An arginine projects from a helix of the target, a lipoprotein from Taibaiella (possibly one domain of it), at a site that mixes aromatic and charged side chains. The binder is a 123-residue nanobody, numbered sequentially along its chain rather than by an antibody scheme. All structures are modeled, and every binding outcome is a computed prediction, not a measurement.

Target sequence: MLNVKGSFIVFVAALSLASCQPTKDDYRKDFVKGCVNRYAKDSSVASVPGRKLVEEYCNCVGDNLNAQMDASQWRTFNKSDDTSMSKYQSYIRPCREDFERKKVLLPRE

Starting binder sequence: QVQLQESGGGLVQAGGSLRVSCAASGRNVSRYIMAWFRQAPGKEREFLAAMDFLEFTKYGDSVRGRFTISRDYAKNSVDLQLDGLRPEDTAVYYCAAAGPGASLSDIDEYDYWGQGTQVTVSS

The predicted pose of the binder on its target:
Amino acid sequence: MLNVKGSFIVFVAALSLASCQPTKDDYRKDFVKGCVNRYAKDSSVASVPGRKLVEEYCNCVGDNLNAQMDASQWRTFNKSDDTSMSKYQSYIRPCREDFERKKVLLPRE
Amino acid sequence: QVQLQESGGGLVQAGGSLRVSCAASGRNVSRYIMAWFRQAPGKEREFLAAMDFLEFTKYGDSVRGRFTISRDYAKNSVDLQLDGLRPEDTAVYYCAAAGPGASLSDIDEYDYWGQGTQVTVSS
Repeated sequence: MLNVKGSFIVFVAALSLASCQPTKDDYRKDFVKGCVNRYAKDSSVASVPGRKLVEEYCNCVGDNLNAQMDASQWRTFNKSDDTSMSKYQSYIRPCREDFERKKVLLPRE
Repeated sequence: QVQLQESGGGLVQAGGSLRVSCAASGRNVSRYIMAWFRQAPGKEREFLAAMDFLEFTKYGDSVRGRFTISRDYAKNSVDLQLDGLRPEDTAVYYCAAAGPGASLSDIDEYDYWGQGTQVTVSS
């Protein structure tokens, strides 16, 4: 008389733990959300076209950073107040220049 | 901690241009909001321009279209290009720095200040 103990009981917990870590795309998504939330409040872009321009800007920066960083580098970028921005400037500046060019064309409030 | 030093002030005729610069030392400020303010005699300190570490910019209404802020992260510096100067632009120009979460234009959120540089615009 053999006791049947071949039950598959615990794999779900291990998969749940593995799936809890953010991917680089999760970090990009959170970055873009925070960027839009911060900048769309500025009065110079506080219109429907202005908010869309901020969204475009934030996605541009998020995409350019995400092309250069993995998940570990995103964590470092998010946590360090002392990380030099000089190496990221070439990824951000084209987005700013495009944003400033388009911002001049927005209707005045 | 952070020391800010302005330079490039001086005397200029109306309609002229001037570039003021701010060098930061003590620590890297590339993640800080960097801003310019000015104070004319008998007036309160006025917000001019700010740029954060993502290069998002904000300008005061009185200077929009005439002044341009720029940063050099490798040199730890921020500049303000002053174009179309008028006698009412005569003031002491101050560089300031705030933590990355601060409001760009709220003077009370700026923790670090330079000593200022005088700009005088003659008619």

The arginine is target R38, with Y39 beside it. In the starting model, binder CDR2 runs across these residues and reaches target F31, D42, Y57, R93 and R96. CDR1 meets the region around target M85, and the CDR3 backbone hydrogen-bonds to R38. Each trial mutates the working design, meaning the best binder so far, and is compared with it.

In trial 1, F56→Y is a predicted gain for binding. This CDR2 ring already lies against target Y39, D42 and F99. Tyrosine keeps those contacts, reaches target Y57 and hydrogen-bonds to D42, so its hydroxyl appears well suited to an aromatic patch with an acidic edge. Elsewhere, binder D52 settles against target R38, binder L54 leaves target Y39, and binder G101 and A102 lose their backbone bonds to R38. The variant becomes the working design.

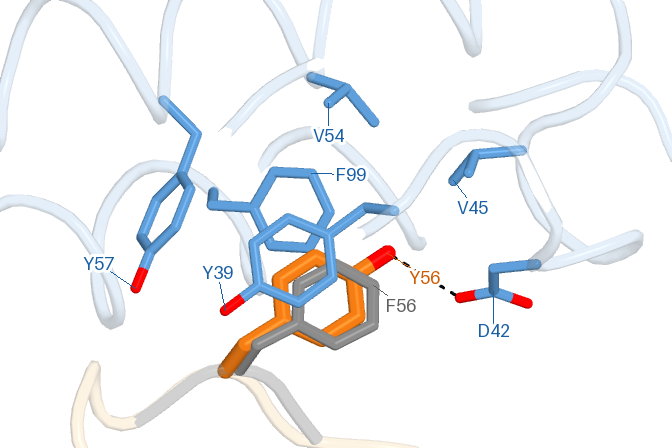
F56→Y beside target Y39, D42, Y57 and F99, with the old side chain in gray, the new one in orange and target residues in blue. Only one of the repeated predictions is pictured each time, with dashes for its possible hydrogen bonds; the description keeps to bonds found in a majority of the models.

In trial 2, the CDR2 mutation D52→L in the binder greatly weakens predicted binding. The aspartate forms a salt bridge with target R38 and a hydrogen bond with Y39. Leucine has a similar shape but can make neither interaction, which probably explains why the model finds no reliable placement for this binder. D52 is retained.

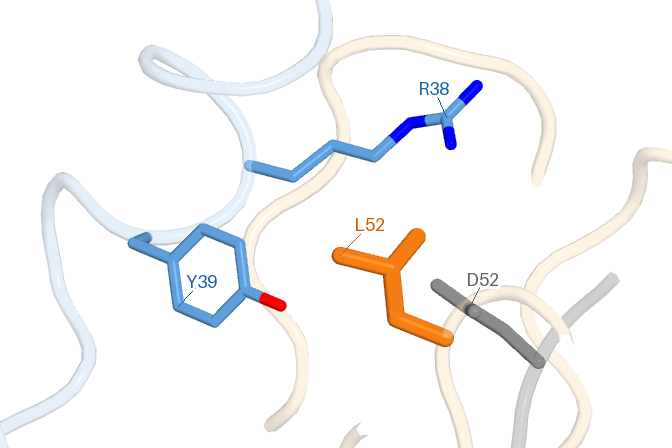
D52→L with target R38 and Y39.

In trial 3, R31→N + E55→G + Y56→F, applied to this binder, yields a much looser predicted complex. Binder R31, in CDR1, hydrogen-bonds to the backbone of target F77 and S80, while E55, in CDR2, pairs with target R93 and R96. The mutations remove the long arginine, the acidic group and the hydroxyl at position 56 all at once. No dependable pose emerges, and the loss cannot be assigned to any one change.

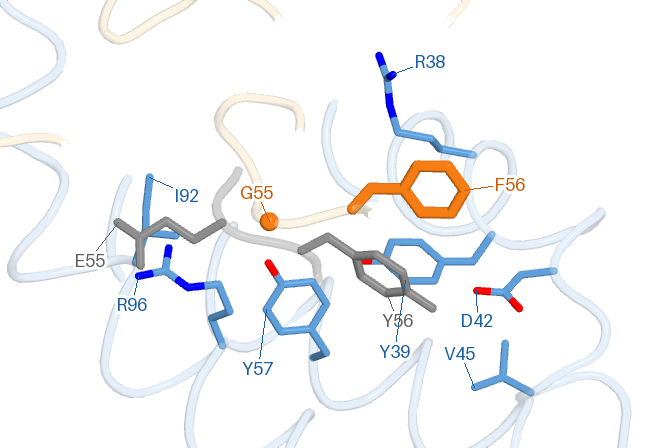
Y56→F and E55→G near target Y39, D42, Y57, I92 and R96.

In trial 4, L54→F is a large predicted loss for binding. The CDR2 leucine rests against target F31, and its backbone hydrogen-bonds to target Y57. Phenylalanine keeps both interactions and also reaches target F77, so its own contacts do not explain the result. However, binder R31 trades contact with target M85 for S80, and binder D52 fits less closely against R38. The larger ring may be displacing its neighbors, and leucine stays.

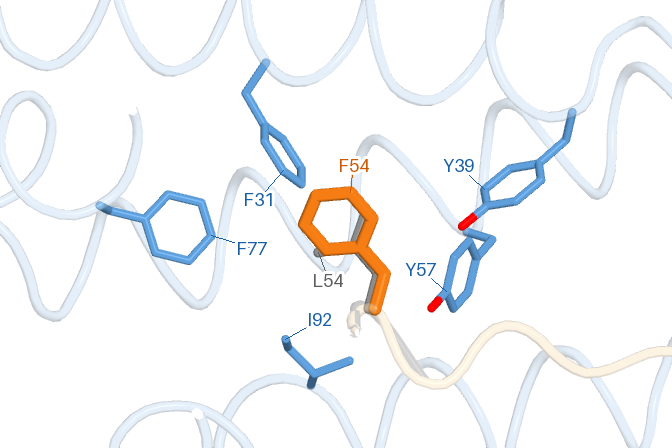
L54→F among target F31, Y39, Y57, F77 and I92.

In trial 5, the combination D52→S + L54→F + Y112→P in the binder sharply weakens predicted binding. Serine cannot supply the charge that pairs with target R38, and the phenylalanine is already unfavorable alone. Binder Y112, in CDR3, has no stable target contact, although proline could alter the loop. The model cannot place the variant with confidence, leaving the individual effects unresolved.

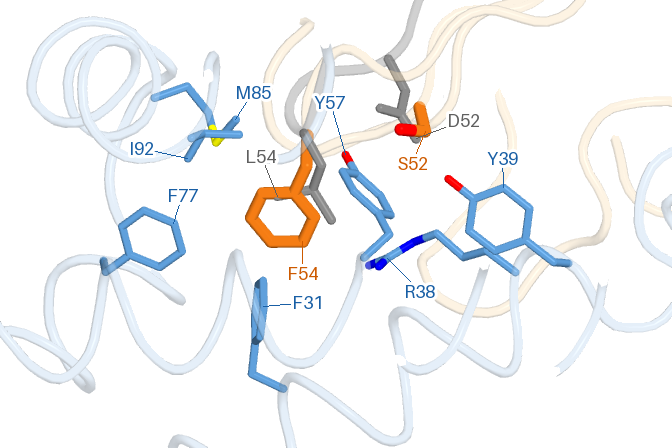
L54→F and D52→S with target F31, R38, Y39, Y57 and F77.

In trial 6, Y32→W + I33→P + L54→S yields a binder predicted to be looser than the working design. In CDR1, the tryptophan only brushes target S80, and the proline gives up the isoleucine's faint contact with R38. Serine 54 hydrogen-bonds to target Y57 and, through its backbone, to R96, but no longer covers target F31. The pose shifts, bringing binder F53 against target F31 and R38 while binder D52 and E55 lose some of their contacts. The new polar bonds apparently do not compensate for the rearrangement, whose cause is not isolated.

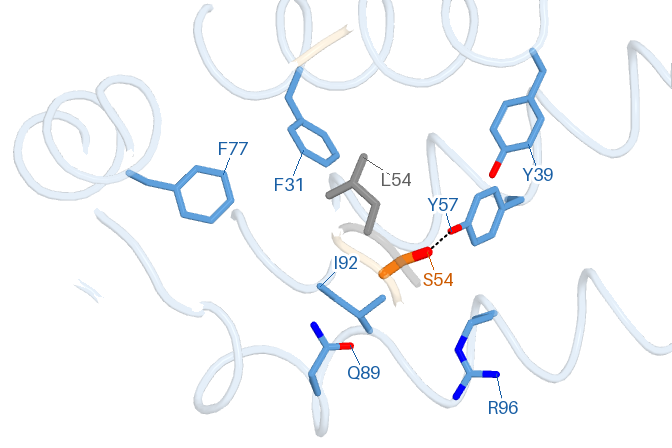
L54→S with target F31, Y57, Q89, I92 and R96.

In trial 7, E55→R is a major loss for predicted binding. The glutamate lies along target I92, hydrogen-bonds to Q89 and forms salt bridges with R93 and R96. Arginine would put a bulky positive group beside those target arginines. Repulsion or crowding is therefore a likely reason that no trustworthy pose is found.

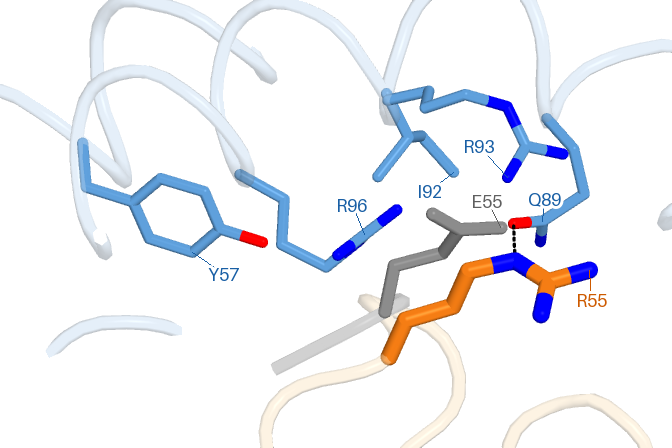
E55→R near target Q89, I92, R93 and R96.

In trial 8, the CDR1 and CDR2 mutations S30→H + D52→V + T57→G greatly weaken modeled binding. Histidine adds bulk where binder S30 meets target M85, valine removes the charge facing R38, and glycine removes the hydroxyl that bonds to target E100. The binder's placement becomes uncertain. Given trial 2, replacing D52 may be enough to account for this, so little is learned about the other positions.

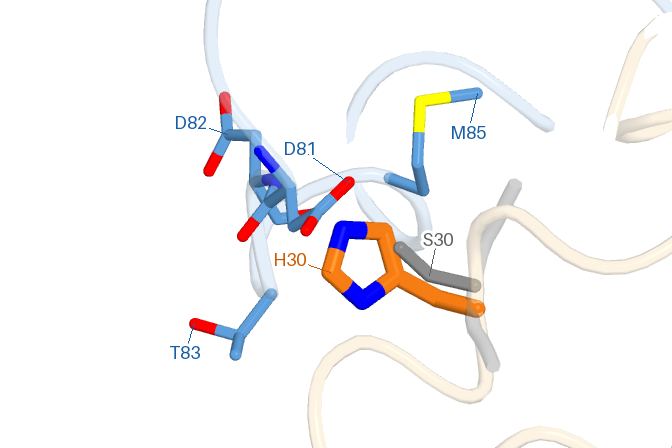
S30→H beside target D81, D82, T83 and M85, with the variant overlaid on the earlier design's pose.

In trial 9, R31→K + F53→T, applied to this binder, yields a far looser complex in the prediction. Lysine keeps the positive charge but only grazes target D81 and D82, losing the arginine's bonds to the backbone of F77 and S80. In CDR2, threonine replaces the ring lying against target M85 and makes only marginal contact with M85 and R38. Binder M51 and T57 pick up target R96 and K103, respectively, while binder D52 and E55 lose contacts. Charge alone may be insufficient at position 31, although the threonine could also contribute.

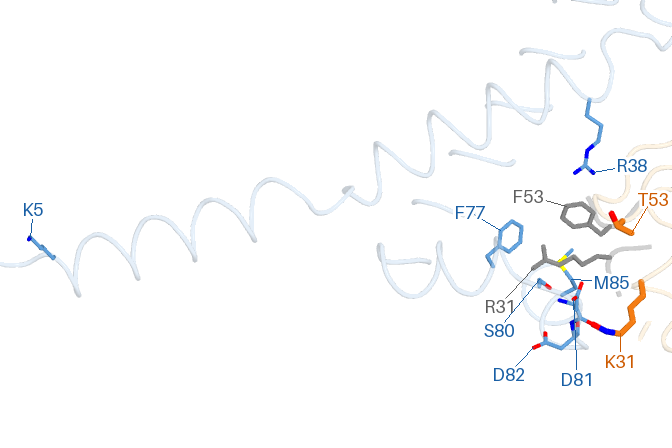
R31→K and F53→T with target R38, F77, S80, D81, D82 and M85.

In trial 10, F53→D is predicted to be roughly binding-neutral. The aspartate exchanges the ring's contact with target M85 for a salt bridge with R38, and binder R27 pairs with target D82. Meanwhile, binder D52 sits less snugly against R38, and binder E55 loses its contacts with target I92 and its hydrogen bond to Q89. Gains and losses seem to cancel, and the working design remains that of trial 1.

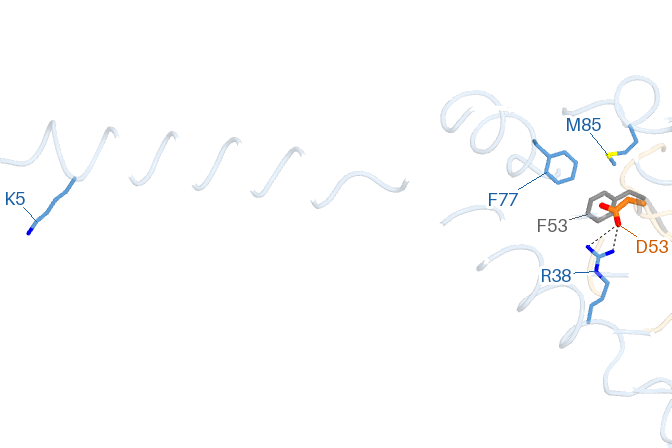
F53→D near target R38, F77 and M85.

In trial 11, the pair R31→M + D52→Y in the binder strongly weakens predicted binding. Methionine cannot donate the arginine's hydrogen bonds to the target backbone, and tyrosine puts a large neutral ring where a carboxylate meets target R38. Either change could explain the lack of a credible pose.

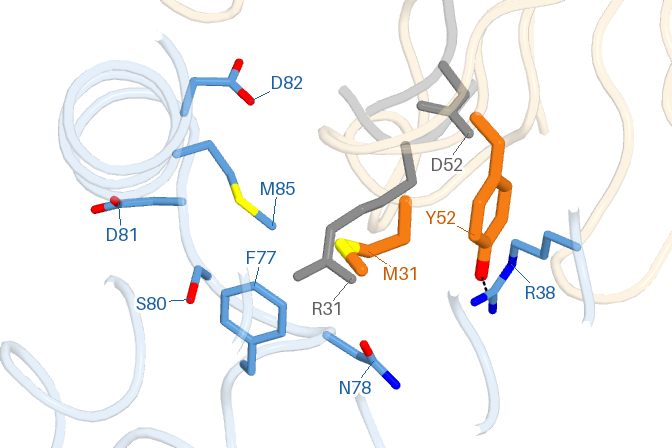
R31→M and D52→Y with target R38, F77, S80 and M85.

In trial 12, F53→D + E55→A yields a binder predicted to be tighter. D53 again pairs with target R38, and its backbone now hydrogen-bonds to Q89. Alanine gives up the glutamate's salt bridges and simply rests against target R96. Binder R27 pairs with target D82, binder R31 reaches T83 and binder L54 meets R38, while binder D52 and P100 each lose a contact with R38.

Since F53→D alone is about neutral, the alanine makes the difference in this background, perhaps by letting CDR2 settle with less bulk and less negative charge. It also suggests that the loss in trial 7 reflects what arginine adds more than what glutamate provides. Both mutations are carried forward.

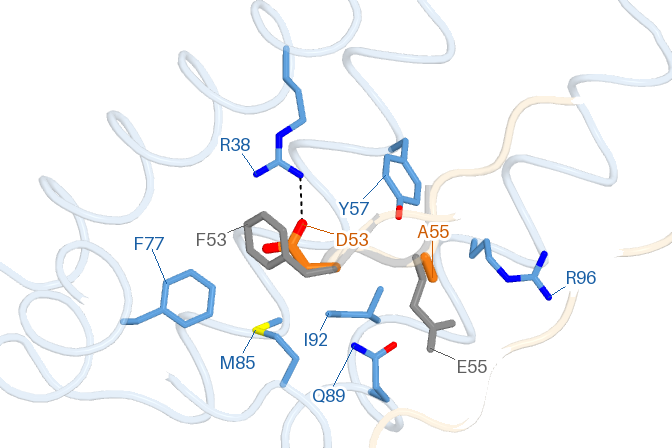
E55→A and F53→D with target R38, M85, Q89, I92 and R96.

In trial 13, Y56→F is a predicted loss for binding. The ring still lies against target Y39, D42 and F99, but the hydrogen bond to D42 and the contact with target Y57 disappear. With no other contacts changing, this reversal of trial 1 supports a direct role for the hydroxyl. Tyrosine is kept.

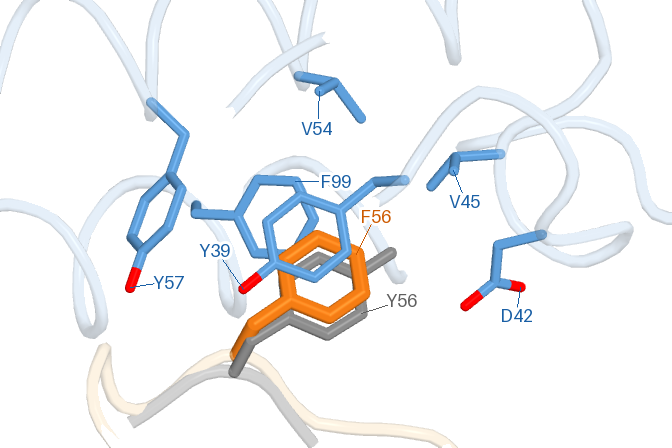
Y56→F with target Y39, D42, Y57 and F99.

In trial 14, the three-loop combination N28→D + T57→I + L104→F in the binder strengthens predicted binding. In CDR1, the aspartate turns a faint contact with target S84 into a close, hydrogen-bonded one. In CDR2, isoleucine loses the threonine's bond to target E100 and only skims R96, E100 and K103. In CDR3, phenylalanine reaches target Y39, which the leucine does not steadily contact. Binder S30 loses its bond to the backbone of target T83, and framework Y73 leaves target M85. The new hydrogen bond and aromatic contact are plausible sources of the gain, but neither is tested alone. All three mutations enter the working design.

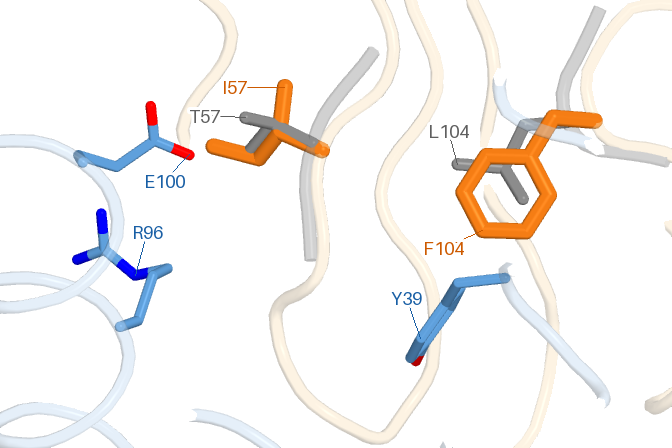
T57→I and L104→F with target Y39, R96 and E100.

In trial 15, D52→N, applied to this binder, yields a much looser predicted complex. Asparagine is nearly the same size as aspartate and could still hydrogen-bond to target Y39, but it cannot form the salt bridge with R38. The model offers no reliable pose even with binder D53 present. This conservative change is the clearest indication that position 52 needs its negative charge.

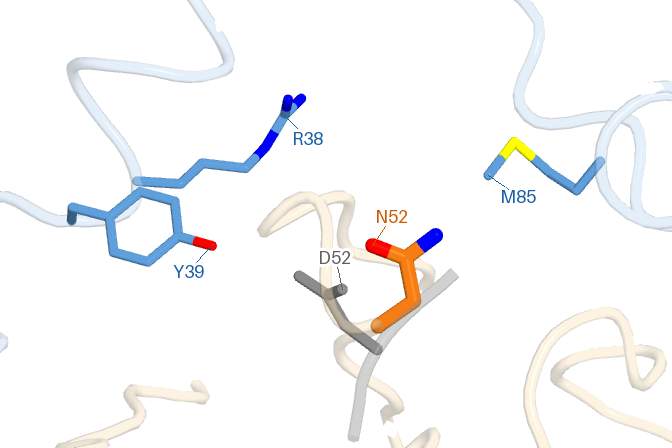
D52→N with target R38, Y39 and M85.

In trial 16, R31→K + F104→K is a large loss for modeled binding. Binder R31 lies along target D81, T83 and M85 while bonding to the backbone of F77 and S80, an arrangement that lysine's single amino group is unlikely to reproduce. The other lysine replaces the ring against target Y39 and may bring positive charge near R38. The pose is too uncertain to interpret, and neither mutation is adopted.

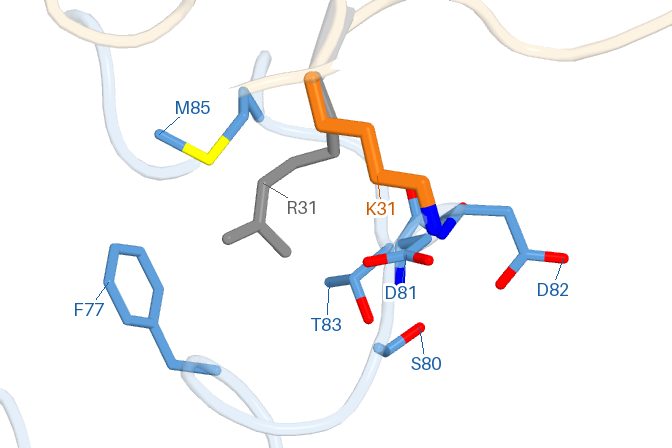
R31→K near target F77, S80, D81, T83 and M85, with the variant overlaid on the earlier design's pose.

The best design overall is that of trial 14, which carries N28→D + F53→D + E55→A + F56→Y + T57→I + L104→F. It is predicted to bind far better than the starting nanobody, and its interface is modeled with confidence.

Final binder sequence: QVQLQESGGGLVQAGGSLRVSCAASGRDVSRYIMAWFRQAPGKEREFLAAMDDLAYIKYGDSVRGRFTISRDYAKNSVDLQLDGLRPEDTAVYYCAAAGPGASFSDIDEYDYWGQGTQVTVSS

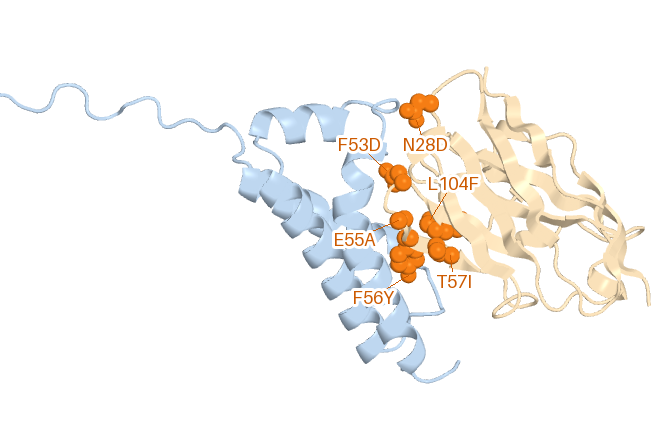
The whole final complex, with the target in pale blue, the binder in pale orange and side chains that differ from the start as orange spheres.

For this target, the predictions favor an interface centered on CDR2. Binder position 52 needs aspartate facing target R38 and Y39, as every variant that replaces it loses a reliable pose. Position 56 favors tyrosine, with its ring in the aromatic patch and its hydroxyl on target D42. Leucine suits position 54, against target F31, and a second aspartate at 53 helps when paired with alanine at 55.

In CDR1, arginine at 31 appears well matched to the target backbone at F77 and S80, although it is never mutated alone. Aspartate at 28, isoleucine at 57 and phenylalanine at 104 are favored as a set. Binder K58, paired with target D42, and framework Y73, against target S86 and Q89, persist in the interface but are untested. The predictions argue against neutralizing position 52, placing phenylalanine at 54, removing the hydroxyl at 56, or directing an arginine from position 55 toward target R93 and R96.